An exposed valine on a helix of adenosylcobinamide kinase, from Thermoanaerobacteraceae, marks the site that this nanobody is modelled to cover. Every structure here is predicted, and every verdict on binding is computed from those structures rather than measured.

Target sequence: MVSGYRRELHPLGHKEDSLFPRVKAGLNHFILVTGGARSGKSRFAESLLREEPEVLYLATAVITDAEMEERIKAHRSRRPRHWRTLEEPEELLRVLEQVPSDRALLLDCLGIWVSNLLVAGREAKEIEEQARELVAALRQREGRTVVVTSEVGMGLVPTSASGRVYRDLLGSINQMLAQAADMAYLVVCGLPVQIKP

Starting nanobody: QLQLVESGGGLVQPGGSLRLSCEASGFIISEYETYWYRQAPGKQRELVAFISTGGGTKYADSVKGRFTISRDNAKNTVYLQMNSLRPEDTAIYYCVTMRIEGPDADIYWGKGTPVTVSS

The two are predicted to dock like this:
Amino acid sequence: MVSGYRRELHPLGHKEDSLFPRVKAGLNHFILVTGGARSGKSRFAESLLREEPEVLYLATAVITDAEMEERIKAHRSRRPRHWRTLEEPEELLRVLEQVPSDRALLLDCLGIWVSNLLVAGREAKEIEEQARELVAALRQREGRTVVVTSEVGMGLVPTSASGRVYRDLLGSINQMLAQAADMAYLVVCGLPVQIKP
Amino acid sequence: QLQLVESGGGLVQPGGSLRLSCEASGFIISEYETYWYRQAPGKQRELVAFISTGGGTKYADSVKGRFTISRDNAKNTVYLQMNSLRPEDTAIYYCVTMRIEGPDADIYWGKGTPVTVSS
């Protein structure tokens, strides 16, 4: 154990929690999963919800029409209790308003969500503010909530201006997510490493 | 140096057709996902059509069956064929490409090409 990493309790008690206040105290309700491309992060995130009777899978990737037709057919093939899939590349807050607060949620992935908003022409400051509102909404949920994001900043600096904007913006958003989460994992080579608490 | 250039917009009567082009310079467009967005006056931008690196496509419900997105790798160009045009298709059409490479997203935006559908 590295000395000096433990903090004393703040004189004002729970002041750090006021940035993302929670209506109810939770036991590992909000879990952040990050990792690189092909790290296995989505598979690990799914495993955290394996025992939930109902899970909403909220996908931010654009789903092709062929993929959508396959999912409609699969609905007819008996998946009554495990996963319901919604696609929403951009308006995550609107979707969360329509989802029961106690429904288990897998949000996959905020890295793609940020890229979608940049592609749509949204400014970085606007995206950051939406992310702050999103994180607050996610923290208010009562059901188990697993959020997948992309790890950024450990690779080469991008050569394009848009790549640098994306890297800096997602890096900032990942810090907000990690601050709000009860638990956080970095997935490396298919293996999760717990980085919070 | 690196850019997308849209062309092919213009004035057309209802029921007519246009083909928009989005030509990439300085990068290989087939390595990128390509989006056509449009923005009508007073409205937010909306996704019209999408083509993945693997060639899979998606269309907004309002244009499905009328619009076709395609890619010609030899010309480094993505097209939007717009048939049976309606006045509500009037907008500025933007071509956007994106590739996620590890922790980064390379995104290039076109400047837009206006399309007006009126009699």
């Amino acid at each position: 154990m590295v000395s000096g990493y433990r903090r004393e309790l703040h004189p004002l008690g729970h002041k750090e929690d006021s940035l993302f206040p929670r209506v109810k105290a939770g036991l590992n309700h909000f879990i952040l999963v990050t990792g690189g491309a092909r790290s296995g992060k989505s598979r690990f995130a799914e495993s955290l919800l394996r025992e939930e009777p109902e899970v909403l899978y909220l996908a931010t990737a654009v789903i092709t029409d062929a993929e959508m037709e396959e999912r409609i057919k699969a609905h007819r093939s008996r998946r009554p209790r495990h996963w319901r899939t919604l696609e929403e590349p951009e308006e995550l807050l609107r979707v969360l308003e329509q989802v029961p607060s106690d429904r288990a949620l897998l949000l996959d992935c905020l890295g793609i969500w940020v890229s979608n908003l940049l592609v749509a022409g949204r400014e970085a400051k606007e995206i950051e503010e939406q992310a702050r509102e999103l994180v607050a909404a996610l923290r208010q949920r009562e059901g188990r909530t697993v959020v997948v994001t992309s790890e950024v900043g450990m690779g080469l600096v991008p050569t394009s201006a848009s790549g640098r904007v994306y890297r800096d913006l997602l890096g900032s958003i990942n810090q907000m997510l990690a601050q709000a989460a009860d638990m956080a994992y970095l997935v490396v080579c298919g293996l999760p490493v717990q980085i919070k608490p | 140096q690196l850019q997308l250039v849209e062309s092919g917009g213009g004035l057309v009567q209802p029921g007519g057709s246009l083909r928009l082009s989005c030509e990439a310079s300085g990068f290989i467009i087939s390595e990128y996902e390509t989006y056509w967005y449009r923005q009508a006056p007073g409205k937010q931008r909306e996704l019209v059509a999408f083509i993945s690196t693997g060639g899979g496509t998606k269309y907004a419900d309002s244009v499905k069956g009328r619009f076709t997105i395609s890619r010609d790798n030899a010309k480094n160009t993505v097209y939007l064929q717009m048939n049976s045009l309606r006045p509500e298709d009037t907008a500025i059409y933007y071509c956007v490409t994106m590739r996620i490479e590890g922790p980064d997203a390379d995104i290039y935006w076109g400047k837009g090409t206006p399309v007006t559908v009126s009699s």

Numbering runs sequentially along each chain, with no antibody scheme. The valine is target V119, initially surrounded by binder Y35, Y37, V96, M98, I107 and W109. Each trial is made from, and compared with, the working design, meaning the best variant so far.

Problem. In the binder's CDR3, A105 rests against target Y166 and shares a backbone hydrogen bond with target G163. What is the predicted effect of A105S on binding?

Solution. Negative, and strongly so. The variant has no reliable pose, so its contacts cannot be read. Serine adds only a hydroxyl, which may be costly to shield from water beside the aromatic ring.

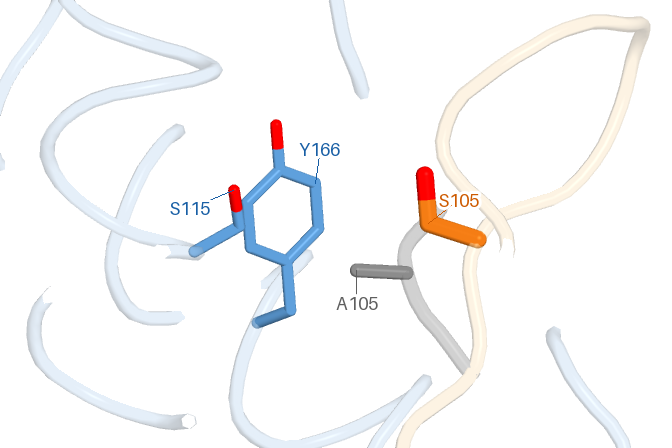
A105S is overlaid on the earlier pose, with the old side chain gray, the new one orange and target S115 and Y166 blue. The close-ups each come from a single predicted structure, whose polar contacts are dashed; the text follows the consensus of the predictions, so the two can differ.

Problem. K58 in CDR2 touches target V62 and forms a salt bridge with target E87. Does K58M improve predicted binding, or is it a liability?

Solution. Neither; it is about neutral, and lysine stays. Methionine lies against target V62 and D65, while binder P103 loses touch with target V152. The salt bridge seems dispensable.

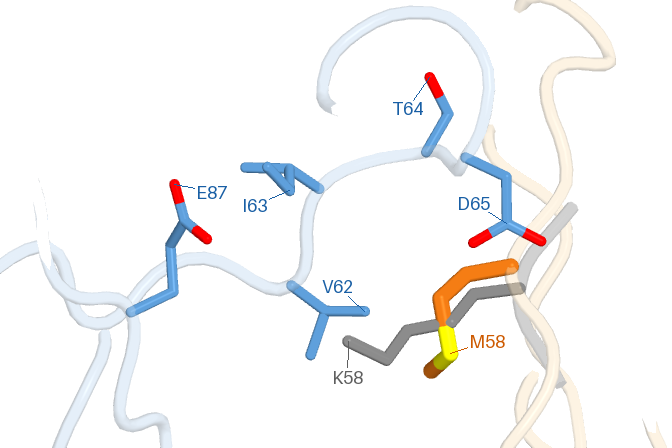
K58M is shown with target V62, D65 and E87.

Problem. D104 in CDR3 touches target P158. Does modelled binding get worse or better with D104F?

Solution. Better, most likely, and F104 enters the working design. The ring keeps target P158 and adds V152, Y166 and R167. Covering this largely nonpolar patch apparently outweighs two losses: the bond from binder A105 to target G163, and the contact of binder W109 with target V119.

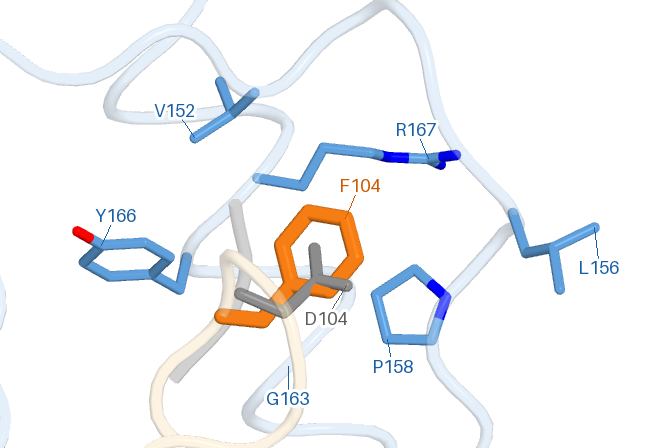
D104F is shown among target V152, P158, Y166 and R167.

Problem. I100 in CDR3 has no consistent contact with the target. What is the computed effect of I100W on binding?

Solution. Positive, by a wide margin, so W100 is carried forward. Tryptophan reaches target I112, S115 and Y166, probably burying helix surface that isoleucine is too small to cover.

Contacts shift elsewhere too. Binder F50 moves from target V62 to T64, binder S52 replaces T57 in bonding to target D65, and binder E101 meets target P158. Binder Y37 loses its hydrogen bond to target E90.

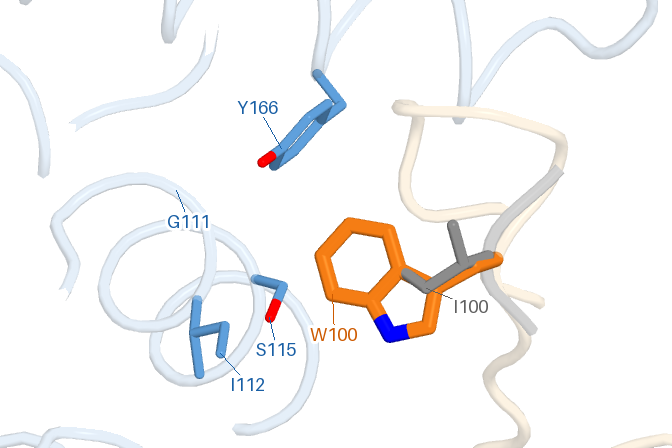
I100W is shown beside target I112, S115 and Y166.

Problem. V96 and M98 in CDR3 both lean on target V119. Is the pair V96N and M98W expected to help binding, or is it a liability?

Solution. It is a serious liability, and no dependable pose emerges. Asparagine may spoil a hydrophobic contact, or tryptophan may crowd it; the trial cannot separate the two.

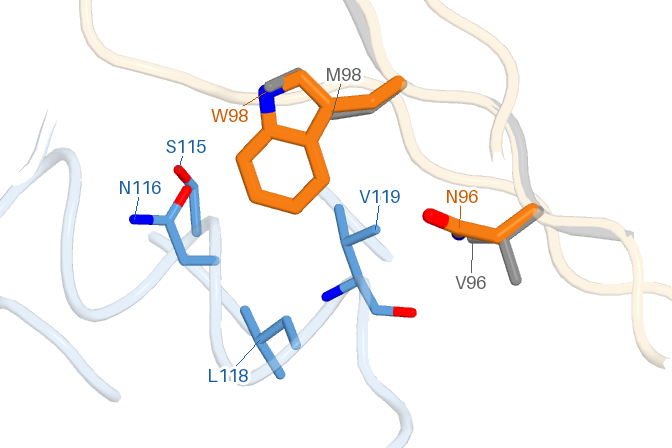
V96N and M98W are overlaid on the earlier pose near target S115, N116, L118 and V119.

Problem. Binder F104 covers target V152, P158, Y166 and R167, while nearby binder D106 hydrogen-bonds to target S160 and S162. Is predicted binding worse or better with F104D and D106P?

Solution. Much worse, most likely, with no trustworthy placement of the nanobody. Aspartate undoes the earlier gain at 104, and proline may add to the damage by restricting the loop's backbone.

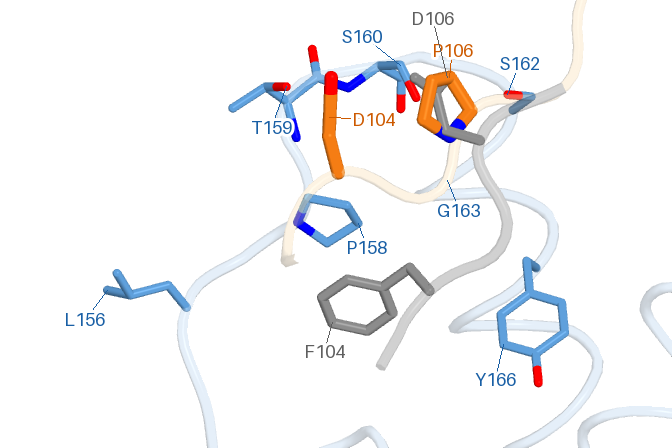
F104D and D106P are overlaid on the earlier pose near target P158, S160, S162 and Y166.

Problem. I107 in CDR3 sits against target L118 and V119, and its backbone bonds to target S162. What effect is I107Q predicted to have on binding?

Solution. A large negative one, leaving the pose uncertain. Glutamine would bring a polar amide to two hydrophobic side chains, which probably cannot repay it for the water it sheds.

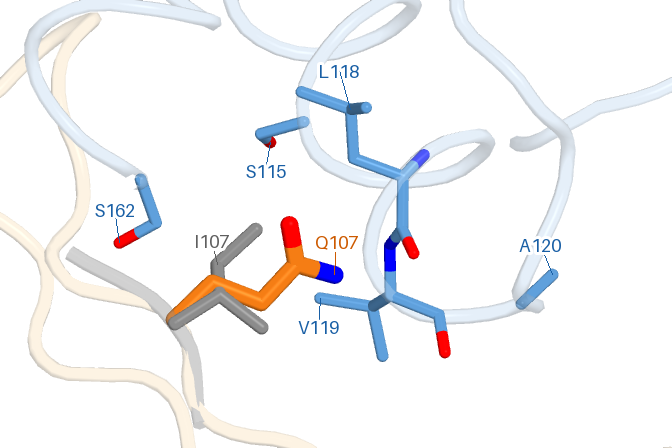
I107Q is overlaid on the earlier pose beside target L118, V119 and S162.

Problem. Binder K58 now only grazes target V62, while binder F104 lies against target V152, P158, Y166 and R167. Do K58F and F104R improve modelled binding, or are they a liability?

Solution. They are a liability. F58 merely brushes target I63, T64 and D65. R104 keeps target P158, Y166 and R167 and bonds to the backbone of L156, but gives up V152. The outlying contact shifts that accompanied W100 also reverse. Losing the ring at 104 is a plausible cause, though neither replacement is tested alone.

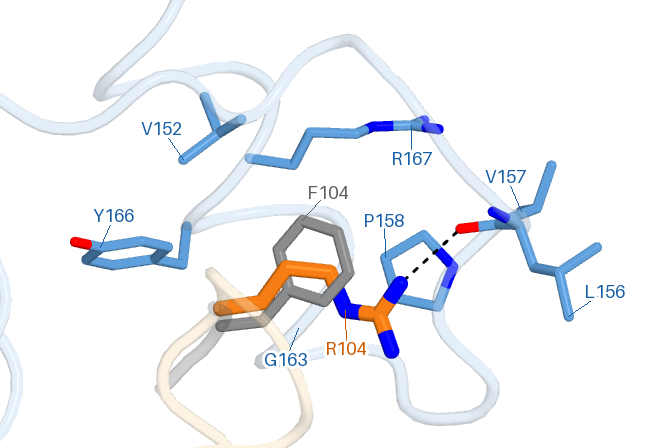
F104R is shown with target V152, L156, P158, Y166 and R167.

Problem. Binder I107 still touches target L118 and V119. Should binding be expected to get worse or better with I107V?

Solution. Worse, most likely. Valine retains both contacts and the backbone bond to target S162. However, binder D106 loses its bond to that serine, and binder W109 no longer nestles against target L118 and S162. Removing one carbon may loosen the neighboring fit.

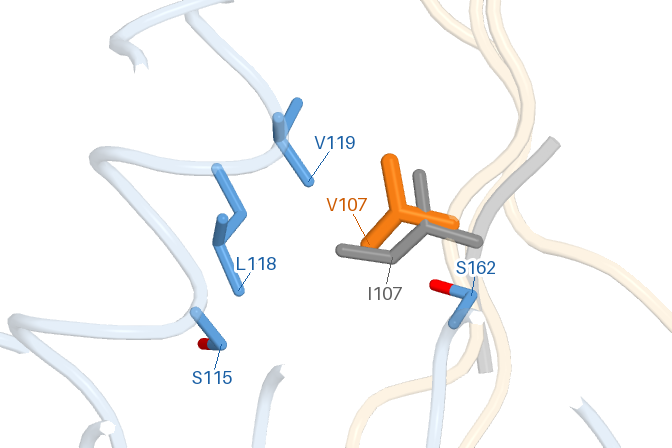
I107V is shown beside target L118, V119 and S162.

Problem. In CDR3, M98 touches target V119 and A105 touches target Y166. What is the computed effect on binding of M98N with A105L?

Solution. Sharply negative. N98 keeps target V119 and bonds to S115. L105 touches target S115 and Y166, and its backbone bonds to S160, S162 and G163. The outlying shifts seen with W100 again reverse. These contacts do not explain the drop, and neither replacement can be singled out.

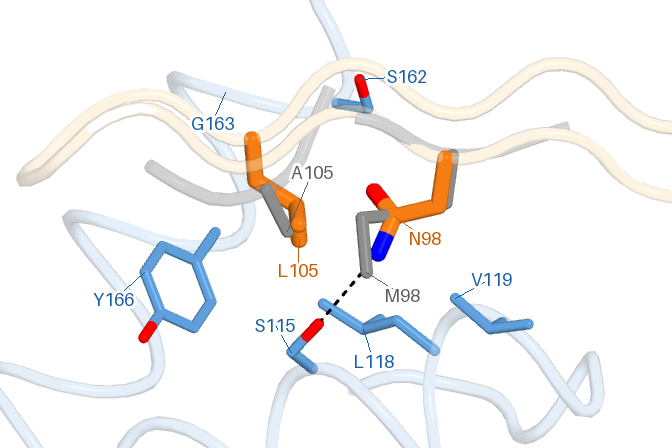
M98N and A105L are shown with target S115, V119, S162, G163 and Y166.

Problem. V96, at the base of CDR3, meets target V119. Does V96Y improve predicted binding, or is it a liability?

Solution. It is a major liability, giving no credible pose. Tyrosine is probably too bulky here. Together with the earlier asparagine variant, this suggests a preference for a compact, nonpolar side chain.

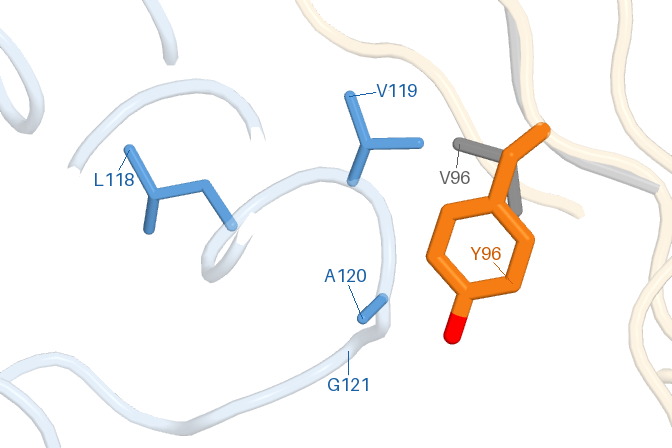
V96Y is overlaid on the earlier pose near target L118, V119, A120 and G121.

Problem. Binder M98 rests on target V119, and binder D106 bonds to target S160 and S162. Does modelled binding get worse or better with M98R and D106V?

Solution. Better, most likely, and both join the working design. R98 keeps target V119 and hydrogen-bonds to S115 and N116, whereas V106 only skims target S160, S162 and G163. Binder Y37, F50 and T57 regain their starting contacts, while S52 and E101 let go. Arginine may suit this helix by combining a nonpolar stem with a polar tip, but the credit belongs to the pair.

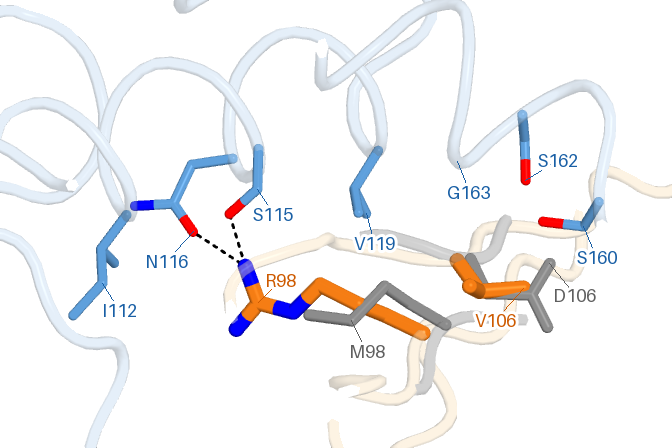
M98R and D106V are shown with target S115, N116, V119, S160 and S162.

Problem. Y59 in CDR2 bonds through its backbone to target D65, and binder R98 engages target S115, N116 and V119. What is the predicted effect of Y59N with R98Q?

Solution. Neutral, so the working design stands. N59 scarcely reaches target D65, and Q98 keeps target S115 and V119 but not N116. Binder A105 gains contact with target S115. A positive charge at 98 appears unnecessary.

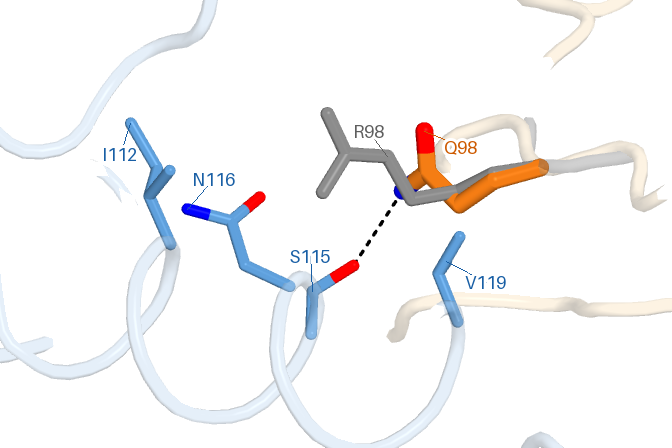
R98Q is shown beside target S115, N116 and V119.

Problem. A105 in CDR3 lies against target Y166. Is A105R expected to improve binding, or is it a liability?

Solution. It is a severe liability. Arginine touches target S115 as well as Y166, and binder V106 settles against target S160. Meanwhile, binder F50 loses target V62, T57 loses its backbone bond to target D65, and K58 stops packing there. The long side chain may push the nanobody out of its seat.

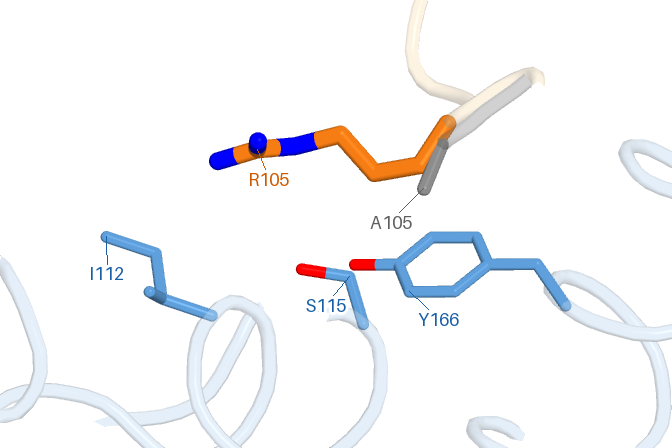
A105R is shown with target I112, S115 and Y166.

Problem. Binder F104 spans target V152, P158, Y166 and R167, with binder A105 also on Y166. Is computed binding worse or better with F104L and A105L?

Solution. Worse, most likely. L104 retains only target P158, while L105 touches target S115 and Y166 and makes a backbone bond with G163. Reduced coverage at 104 and extra bulk at 105 could each contribute.

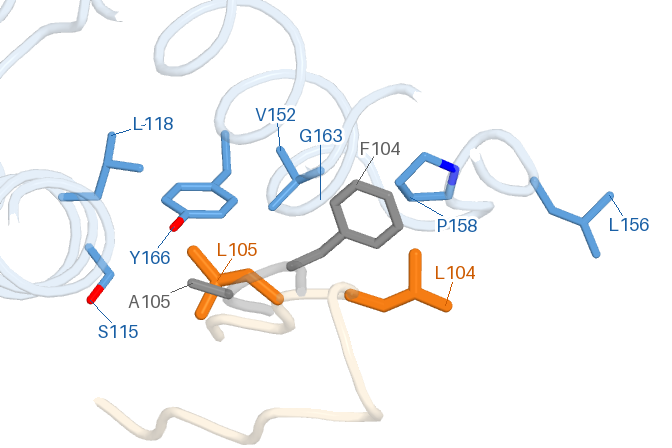
F104L and A105L are shown with target S115, V152, P158, G163 and Y166.

Problem. Y59 in CDR2 makes a backbone hydrogen bond to target D65. What is the modelled effect of Y59H on binding?

Solution. Neutral, and tyrosine stays. Histidine keeps the same bond, presumably because a backbone contact depends little on the side chain.

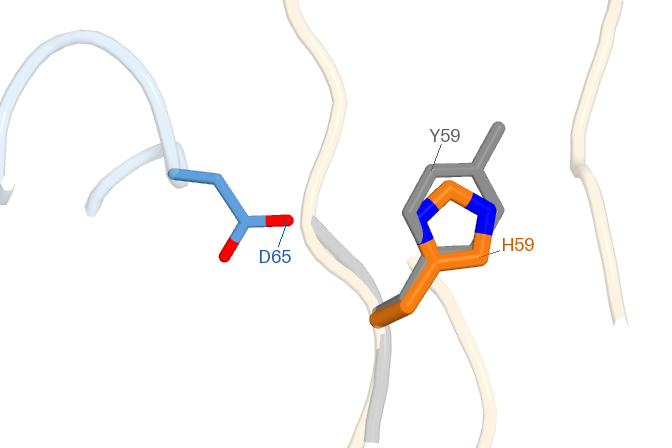
Y59H is shown beside target D65.

Problem. Y35 in CDR1 touches target V119, and K58 in CDR2 touches target V62 and D65. Do Y35F and K58R improve predicted binding, or are they a liability?

Solution. Neither, and they are not kept. F35 touches target V62 as well as V119, while R58 meets target I63 and forms a salt bridge with E87. Both replacements preserve the character of the side chain, which may be why they matter little.

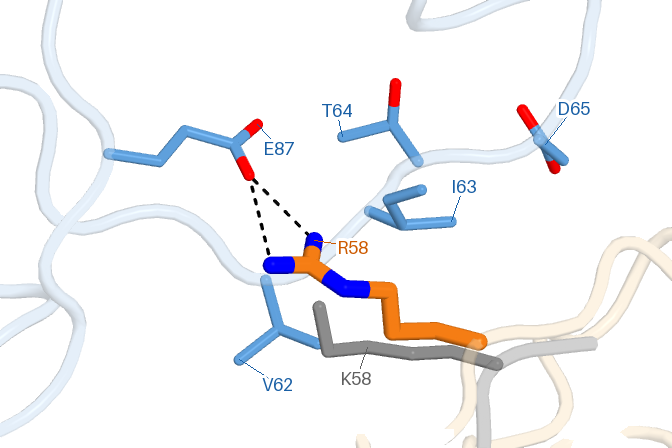
K58R is shown with target V62, I63, D65 and E87.

The best design overall carries M98R, I100W, F104 in place of D104, and D106V. It is predicted to bind far better than the start, with a confidently modelled interface.

Final nanobody: QLQLVESGGGLVQPGGSLRLSCEASGFIISEYETYWYRQAPGKQRELVAFISTGGGTKYADSVKGRFTISRDNAKNTVYLQMNSLRPEDTAIYYCVTRRWEGPFAVIYWGKGTPVTVSS

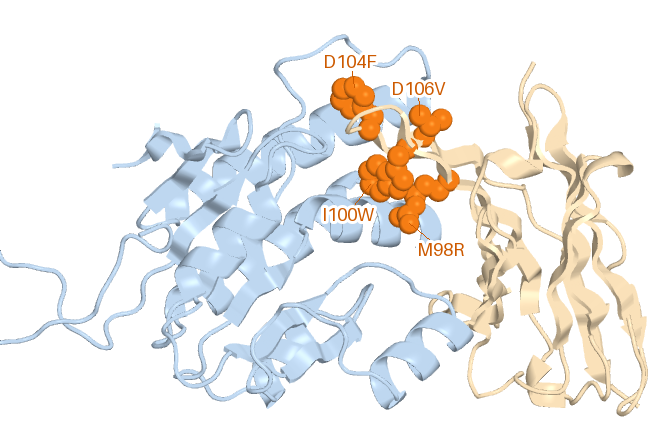
The final complex shows the target in pale blue and the binder in pale orange, with side chains that differ from the start as orange spheres.

The predictions favor a binder whose CDR3 carries the interface. They favor tryptophan at 100 against target I112, S115 and Y166, and phenylalanine at 104 across target V152, P158, Y166 and R167. Around target L118 and V119, they prefer closely fitted hydrophobic residues: valine at binder 96 and isoleucine at 107. Binder 98 does well with a long, polar-tipped side chain, arginine or glutamine, at least alongside valine at 106, and 105 is best left as alanine. Binder positions 35, 58 and 59 look tolerant.

The predictions argue against added bulk or polarity at binder 96 and 105, a shorter or polar residue at 107, and loss of the ring at 104. Extra hydrogen bonds or salt bridges are no guarantee of better predicted binding.